Engineer: The target is a DUF4286 domain-containing protein.

Target sequence: MFLYNVTTIVEDAAAERWLKWMEEVHIPQVMGTGKFVSHRLLRVLDSPNEGVTYCAQYVAAQMADYLDYQEKFAPALQADVNKHFENQFVAFRTLMEYID

Starting minibinder: NFGGERWRMWPVFSIEFLIKDPKRTKSHLQGVISNLSDPVEATLGEDFPEIAERVFEEMERTAAILEKLDDKEEMEALMTRMIERINAIIREIN

Here is the predicted structure of the unmutated complex.
């Protein structure tokens, strides 16, 4: 299993709207692709940076599911985030494999 | 913090910059570096301590340079270079 982690540092003024939009719109769209079997949304506490830090975590059963998501769905879904939250966040993405 | 679960880091790190103001950009990018510490330690620290040390060195060097920059494009180029170097270091595991 593979954990696709998206850490987003969002401007304080946008954080409440971003969280609501993530829960009600974006995460359902990502899960609706069928490429991930589960998800979590976490707020990072005690982060030393300005802004509010969130982790959106998605679990893919296989590397092929992650790669297919990145090729076919990620560009449009990421463009939609950028459109709604332009000038309000930095995001970085990591991939981890579950090894027990 | 990745507690009871064990995860292997893959060399596919990426970053997306969506802030125009240089001061706010610096603050958020410093946050990116700070937020990488726990995943790097959790995935590499025990099984690949020399790799983890090299990744931490890249992060620390980048943070020191980032603090001194005022130009947004230079900050973004610096972060992109850090990501490329970290990916290359982690790729050595395989």
């Amino acid at each position: 299993m593979f954990l696709y982690n998206v850490t987003t540092i969002v401007e304080d003024a946008a954080a409440e709207r971003w969280l609501k939009w993530m829960e009600e719109v974006h995460i359902p769209q990502v899960m609706g692709t069928g490429k991930f079997v589960s998800h979590r949304l976490l707020r990072v506490l005690d982060s030393p940076n300005e802004g509010v830090t969130y982790c959106a975590q998605y679990v893919a059963a296989q590397m092929a599911d992650y790669l297919d998501y990145q090729e076919k769905f990620a560009p449009a879904l990421q463009a939609d985030v950028n459109k709604h939250f332009e000038n309000q966040f930095v995001a970085f993405r990591t991939l981890m494999e579950y090894i027990d | 913090n990745f507690g009871g679960e064990r995860w292997r880091m893959w060399p596919v790190f990426s970053i997306e910059f969506l802030i125009k103001d240089p001061k706010r950009t610096k603050s958020h990018l410093q946050g990116v570096i700070s937020n990488l510490s726990d995943p790097v330690e959790a995935t590499l620290g025990e099984d690949f301590p020399e790799i983890a040390e090299r990744v931490f060195e890249e992060m620390e060097r980048t943070a020191a340079i980032l603090e001194k920059l005022d130009d947004k494009e230079e900050m973004e180029a610096l972060m992109t270079r850090m990501i490329e170097r970290i990916n290359a270091i982690i790729r050595e595991i395989n």

Analyst: All structures and outcomes here are computed predictions, not measurements.

Engineer: The binder's Arg6 touches target Ile99 and Asp100, and its Trp10 lies against target Phe2, Met63 and Leu95 through Glu97. Do Arg6Tyr and Trp10Ile impair predicted binding?

Analyst: Yes, severely. No reliable pose remains. Isoleucine, branched near the backbone, may fit poorly beside target Leu95, but either edit could be responsible.

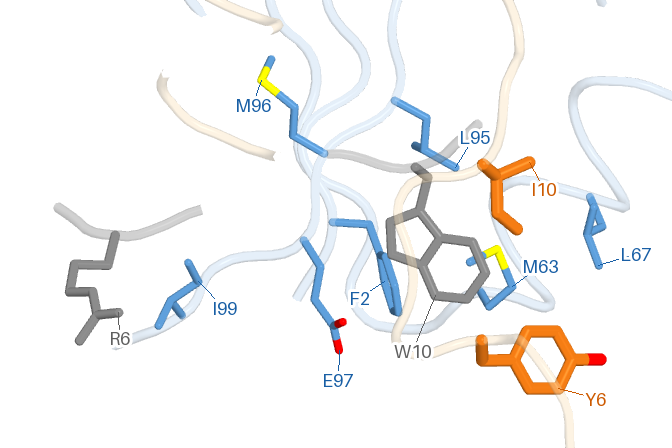
Arg6Tyr and Trp10Ile near target Ile99, Phe2 and Leu95, with old side chains gray, new ones orange and target residues blue. The close-ups each come from a single predicted structure, whose polar contacts are dashed; the text counts only contacts that most of the models share.

Engineer: Binder Gly31 grazes target Ile9 and Asn49, and binder Val32 meets target Phe92. Is predicted binding diminished in the Gly31Gln, Val32Met variant?

Analyst: Yes, greatly, and the binder's placement becomes uncertain. Both edits add bulk, possibly where its helix needs a close approach.

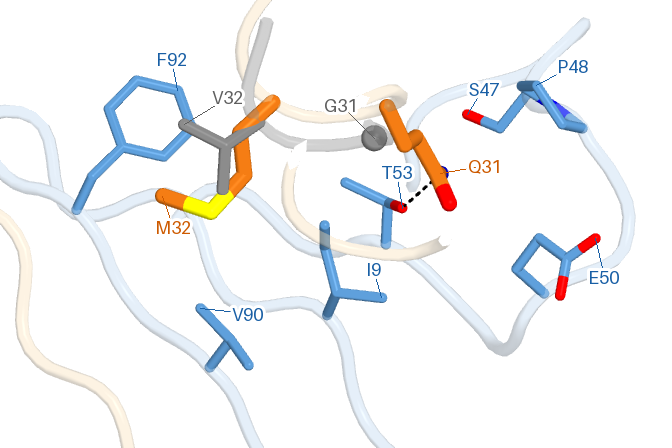
Gly31Gln and Val32Met near target Ile9 and Phe92.

Engineer: Binder Arg8 makes a salt bridge and backbone hydrogen bond with target Glu97, while binder Ile19 touches target Phe89 and Val90. Arg8Asn with Ile19Tyr: keep or toss?

Analyst: Toss; predicted binding worsens sharply, with no dependable pose. Lost charge or crowding by the new ring could explain it.

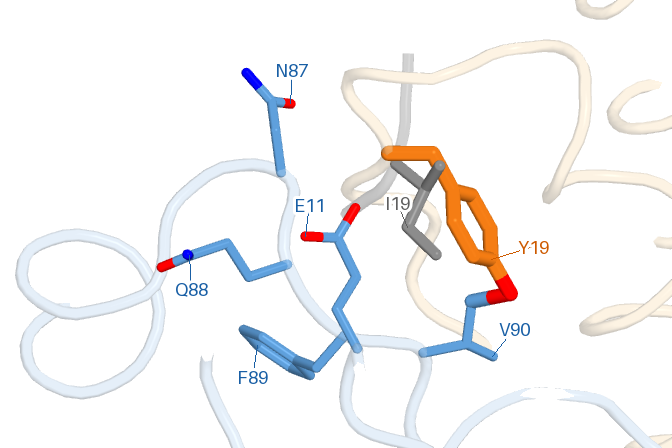
Ile19Tyr near target Phe89 and Val90.

Engineer: Binder Trp10 also hydrogen-bonds to target Glu97, and binder Phe13 rests on target Thr94. With Trp10Leu and Phe13Ile, is modelled binding tightened or loosened?

Analyst: Much tightened, by the look of it, making this the current lead. The leucine gives up that hydrogen bond but retains target Phe2 and backbone pairing with Leu95. The isoleucine still meets target Thr94 and may suit it better than a ring, though neither edit is isolated.

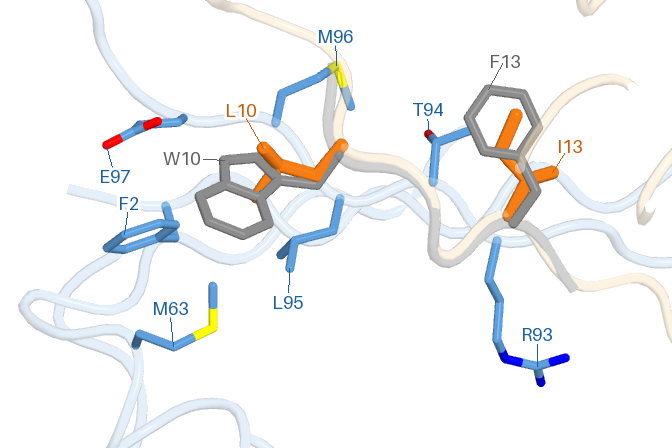
Trp10Leu and Phe13Ile near target Phe2, Thr94 and Leu95.

Engineer: Binder Arg8 pairs with target Glu97, and binder Glu16 bonds to target Asn82, Ala91 and Arg93. Do Arg8Phe and Glu16Ile impair the current lead's predicted binding?

Analyst: Yes, badly, leaving no trustworthy pose. Both remove charges that complement the target, and losing the salt bridge to its Arg93 may contribute.

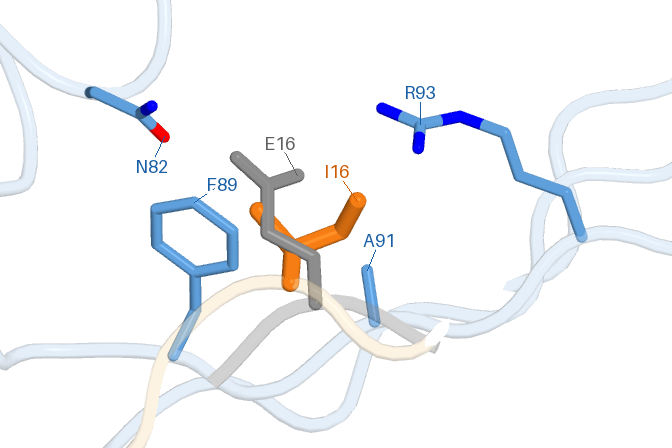
Glu16Ile near target Asn82 and Arg93.

Engineer: Binder Trp7 spans target Met1 through Leu3 and Met96 through Tyr98. Binder Asn35 hydrogen-bonds to target Asn49 and touches Phe92. Is predicted binding diminished with Trp7Tyr and Asn35Gly?

Analyst: Yes, diminished. The tyrosine retains target Leu3, Met96 and Tyr98, while the glycine loses the hydrogen bond and scarcely reaches Phe92. Glycine also tends to destabilize helices, so it may be the costlier edit.

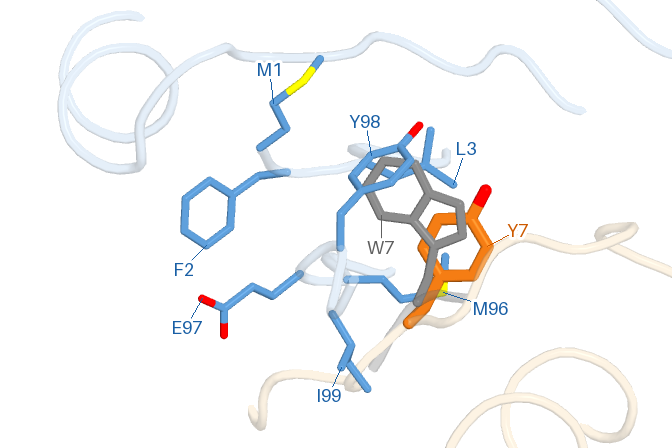
Trp7Tyr near target Leu3, Met96 and Tyr98.

Engineer: Binder Glu16 bridges to target Arg93, and binder Gly31 sits near target Ile9. Glu16Phe with Gly31Leu: keep or toss?

Analyst: Toss; predicted binding is far worse and the pose unresolved. Lost charge and added helix bulk are again plausible, inseparable causes.

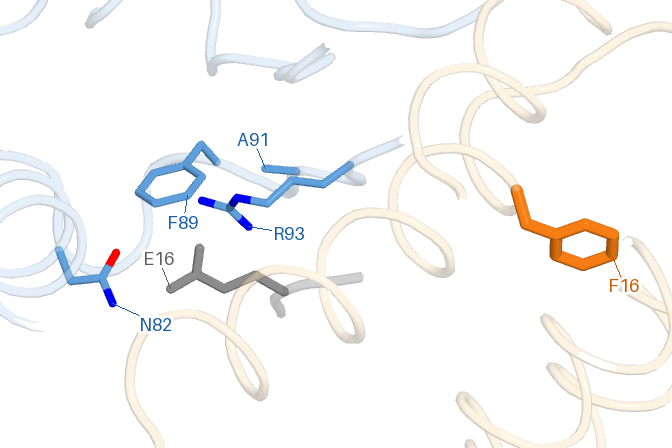
Glu16Phe, overlaid on the earlier design's pose, near target Asn82 and Arg93.

Engineer: Binder Leu10 touches target Phe2, Leu95 and Glu97, and binder Arg24 forms a salt bridge with target Glu11. With Leu10Lys and Arg24His, is modelled binding tightened or loosened?

Analyst: Greatly loosened, with no convincing placement. Lysine brings charge to a largely nonpolar patch, and mostly neutral histidine would probably weaken the salt bridge.

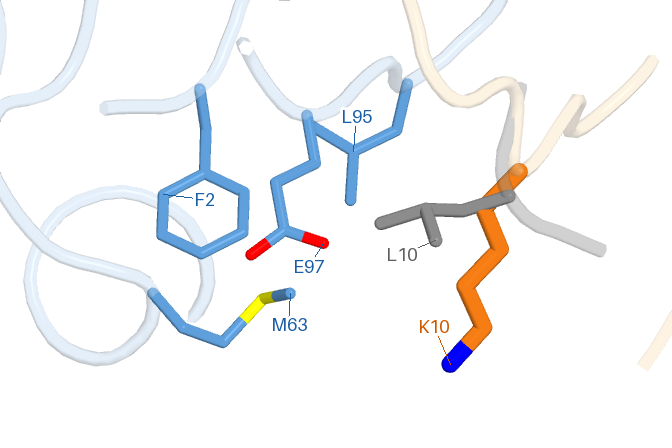
Leu10Lys near target Phe2 and Leu95.

Engineer: Binder Glu5 touches target Tyr98, and binder Arg8 lies along target Glu97 and Ile99. Do Glu5Ile and Arg8Tyr impair predicted binding?

Analyst: Yes, severely, and no pose is reliable. Another loss involving binder Arg8 suggests that it matters, although it has never changed alone.

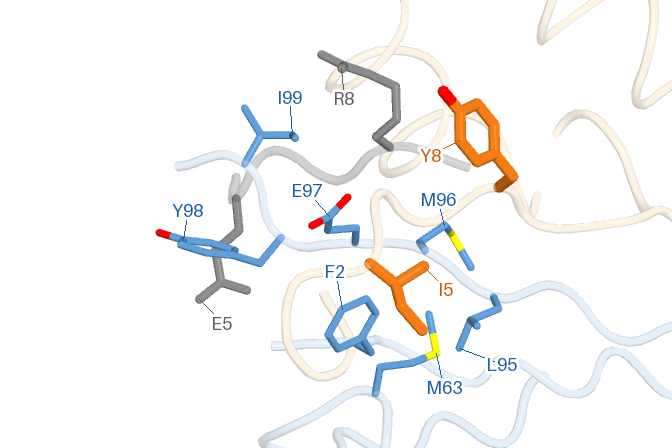
Glu5Ile and Arg8Tyr, overlaid on the earlier design's pose, near target Glu97, Tyr98 and Ile99.

Engineer: Binder Ser14 pairs backbones with target Arg93, and binder Leu36 touches target Phe92. Is predicted binding diminished in the Ser14Gln, Leu36Trp variant?

Analyst: Yes, greatly. The pairing survives and the tryptophan adds target Thr94, but binder Asn35 loses target Phe92. Crowding is possible, though the contacts hardly explain so large a drop.

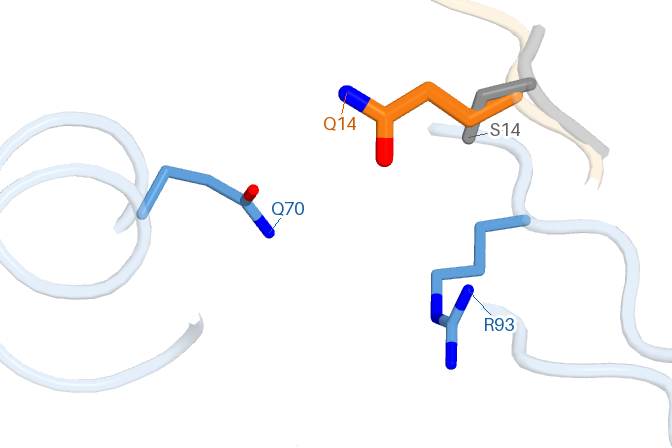
Ser14Gln near target Gln70 and Arg93.

Engineer: Binder Trp7 covers the target's Leu3 and Tyr98 patch. Binder Leu18 touches target Asn82 and pairs backbones with Asn87 through Phe89. Trp7Leu with Leu18Ser: keep or toss?

Analyst: Keep; predicted binding improves greatly, and this becomes the current lead. The new leucine holds target Leu3, Met96 and Tyr98, while the serine adds hydrogen bonds to target Asn82 and the Asn87 backbone. A small hydroxyl plausibly suits that polar corner, but either edit may drive the gain.

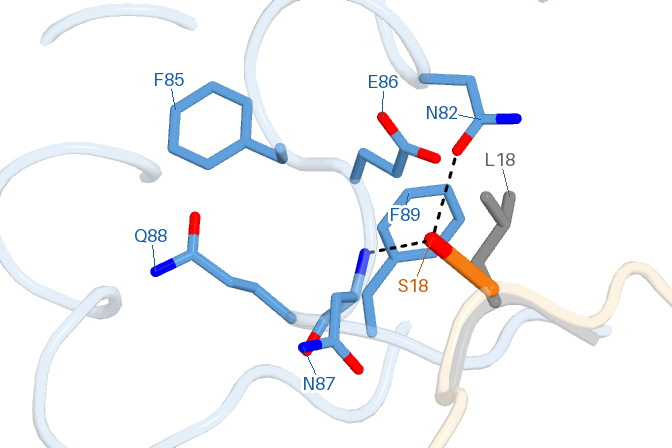
Leu18Ser near target Asn82, Asn87 and Phe89.

Engineer: Binder Arg8 still pairs with target Glu97, and binder Leu36 meets target Phe92. With Arg8Pro and Leu36Val, is modelled binding tightened or loosened?

Analyst: Much loosened, without a settled pose. Proline lacks the amide hydrogen used in strand pairing, and valine favors helices less than leucine, so both could hurt.

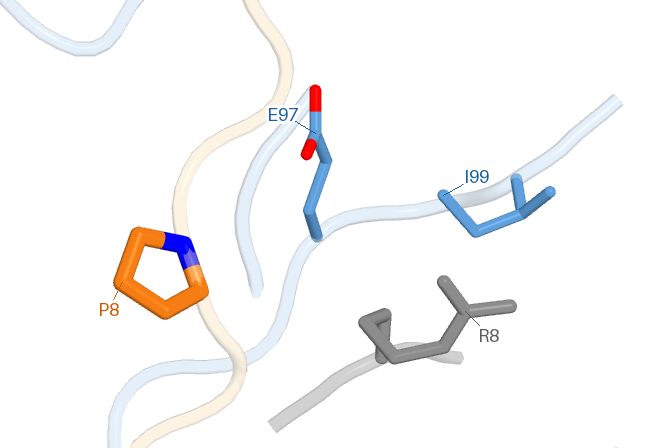
Arg8Pro, overlaid on the earlier design's pose, near target Glu97 and Ile99.

Engineer: Binder Lys20 makes a salt bridge with target Glu86, and binder Ser27 hydrogen-bonds to target Glu50. Do Lys20Asn and Ser27Glu impair predicted binding?

Analyst: No; it is left about intact, and the current lead stays. The bridge disappears and the glutamate sits near like-charged target Glu50, suggesting that these loop contacts are forgiving.

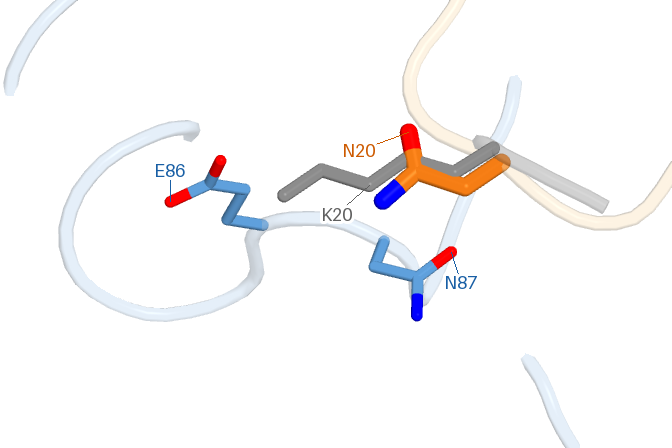
Lys20Asn near target Glu86 and Asn87.

Engineer: Binder Ile19 touches target Glu11 and Asn87 through Phe89, while binder Arg24 bonds to target Glu11 and Asn87. Is predicted binding diminished with Ile19Arg and Arg24Lys?

Analyst: Yes, diminished. Both new residues form salt bridges with target Glu11, but binder positions 20 and 24 lose their hydrogen bonds to target Asn87. The added charge may not compensate for that network.

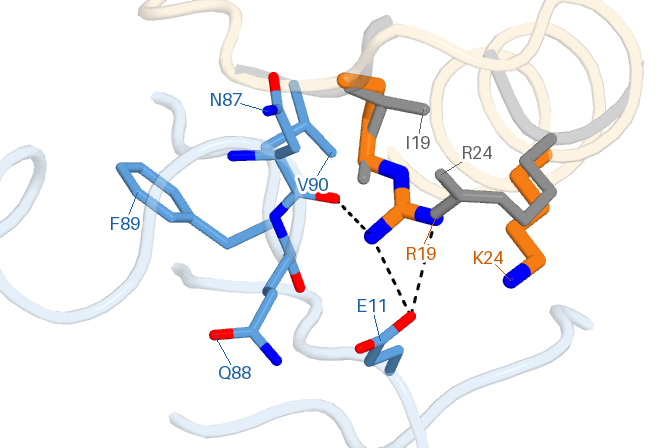
Ile19Arg and Arg24Lys near target Glu11 and Asn87.

Engineer: Binder His28 touches target Ile9 and Val90 and hydrogen-bonds to Glu11. Binder Pro39 makes no consistent contact. His28Ala with Pro39Gln: keep or toss?

Analyst: Keep; predicted binding improves, so this is now the current lead. The alanine retains only target Val90, while the glutamine hydrogen-bonds to target Thr7 and Thr94 and touches Phe92 and Met96. Those contacts and removing a helical proline may help, though the edits are not separated.

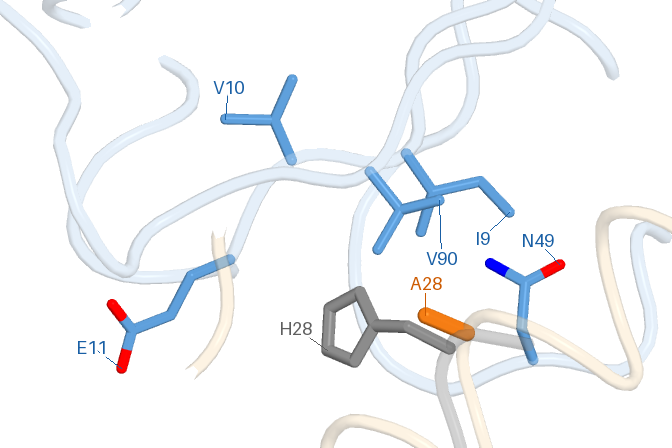
His28Ala near target Ile9, Glu11 and Val90.

Engineer: Binder Glu5 meets target Tyr98, and binder Ile13 meets target Thr94. With Glu5Met and Ile13Tyr, is modelled binding tightened or loosened?

Analyst: Loosened, by the look of it. The methionine keeps its contact, but the tyrosine shifts to target Tyr66 and Leu95, and binder Val12 loses target Leu95. The ring may disturb this loop's fit.

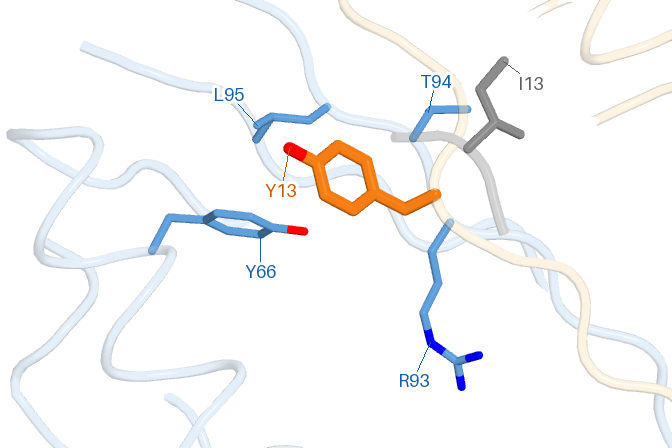
Ile13Tyr near target Tyr66, Thr94 and Leu95.

Engineer: Binder Glu5 touches target Tyr98, and binder Leu10 touches target Phe2 and Leu95. Do Glu5Leu and Leu10Tyr impair predicted binding?

Analyst: No; it is about the same, and neither edit is carried forward. Binder position 5 loses its contact, while the tyrosine reaches target Met63 and hydrogen-bonds to Glu97. That patch apparently accepts a ring too.

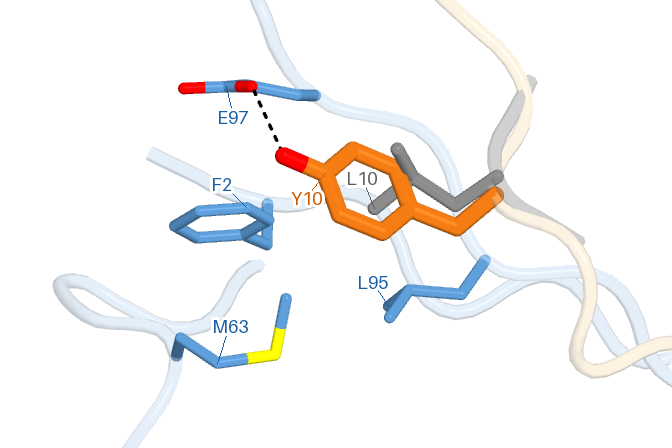
Leu10Tyr near target Phe2, Met63 and Glu97.

Engineer: Binder Leu7 contacts target Leu3, Met96 and Tyr98, and binder Ile19 contacts target Phe89 and Val90. Is predicted binding diminished with Leu7Val and Ile19Val?

Analyst: No, it is essentially undiminished; the current lead stands. The first valine trades target Leu3 for Glu97, and the second retains target Phe89. Smaller nonpolar side chains seem sufficient.

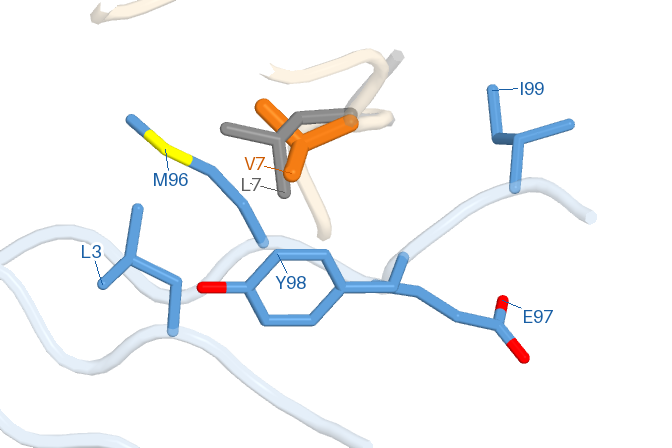
Leu7Val near target Leu3, Met96 and Tyr98.

Engineer: Binder Ile13 rests on target Thr94, and binder Leu36 on target Phe92. Ile13Trp with Leu36Pro: keep or toss?

Analyst: Toss; predicted binding worsens. Both new residues touch target Phe92, but binder Ile15 loses it, and binder Asn35 loses its hydrogen bond to target Ser47. The ring may intrude, or proline may distort the helix.

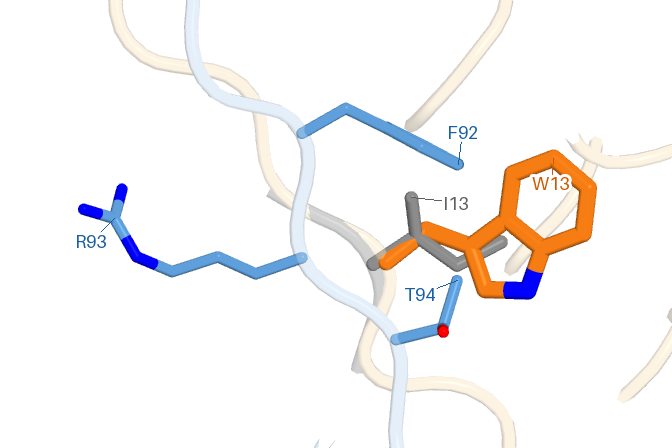
Ile13Trp near target Phe92 and Thr94.

Engineer: Which design ranks best overall?

Analyst: The one carrying Trp7Leu, Trp10Leu, Phe13Ile, Leu18Ser, His28Ala and Pro39Gln. It ranks far above the start, with a confidently predicted interface.

Its sequence: NFGGERLRMLPVISIEFSIKDPKRTKSALQGVISNLSDQVEATLGEDFPEIAERVFEEMERTAAILEKLDDKEEMEALMTRMIERINAIIREIN

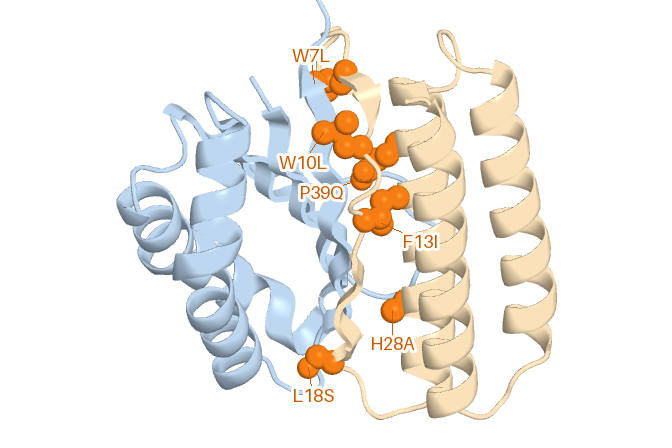
The final complex, with the target pale blue, the binder pale orange and side chains that differ from the start as orange spheres.

Engineer: What does this target want from a binder?

Analyst: The predictions favor backbone pairing along target Asn87 through Ile99, carried by binder positions 6, 8, 10, 14, 16 and 18. Along that binder stretch, they favor aliphatic side chains at 7, 13 and 19, leucine or tyrosine at 10, and serine at 18. Binder Arg8, Glu16 and Arg24 look worth preserving opposite target Glu97, Arg93 and Glu11.

On the binder's helix, they favor small residues at 28 and 31, Val32, Asn35 and Leu36 around target Phe92, and a hydrogen-bonding glutamine at 39. They disfavor binder rings at 13, bulk at 31, lysine at 10 and proline in the contacting strand or helix. Because every edit comes paired, each preference remains an inference.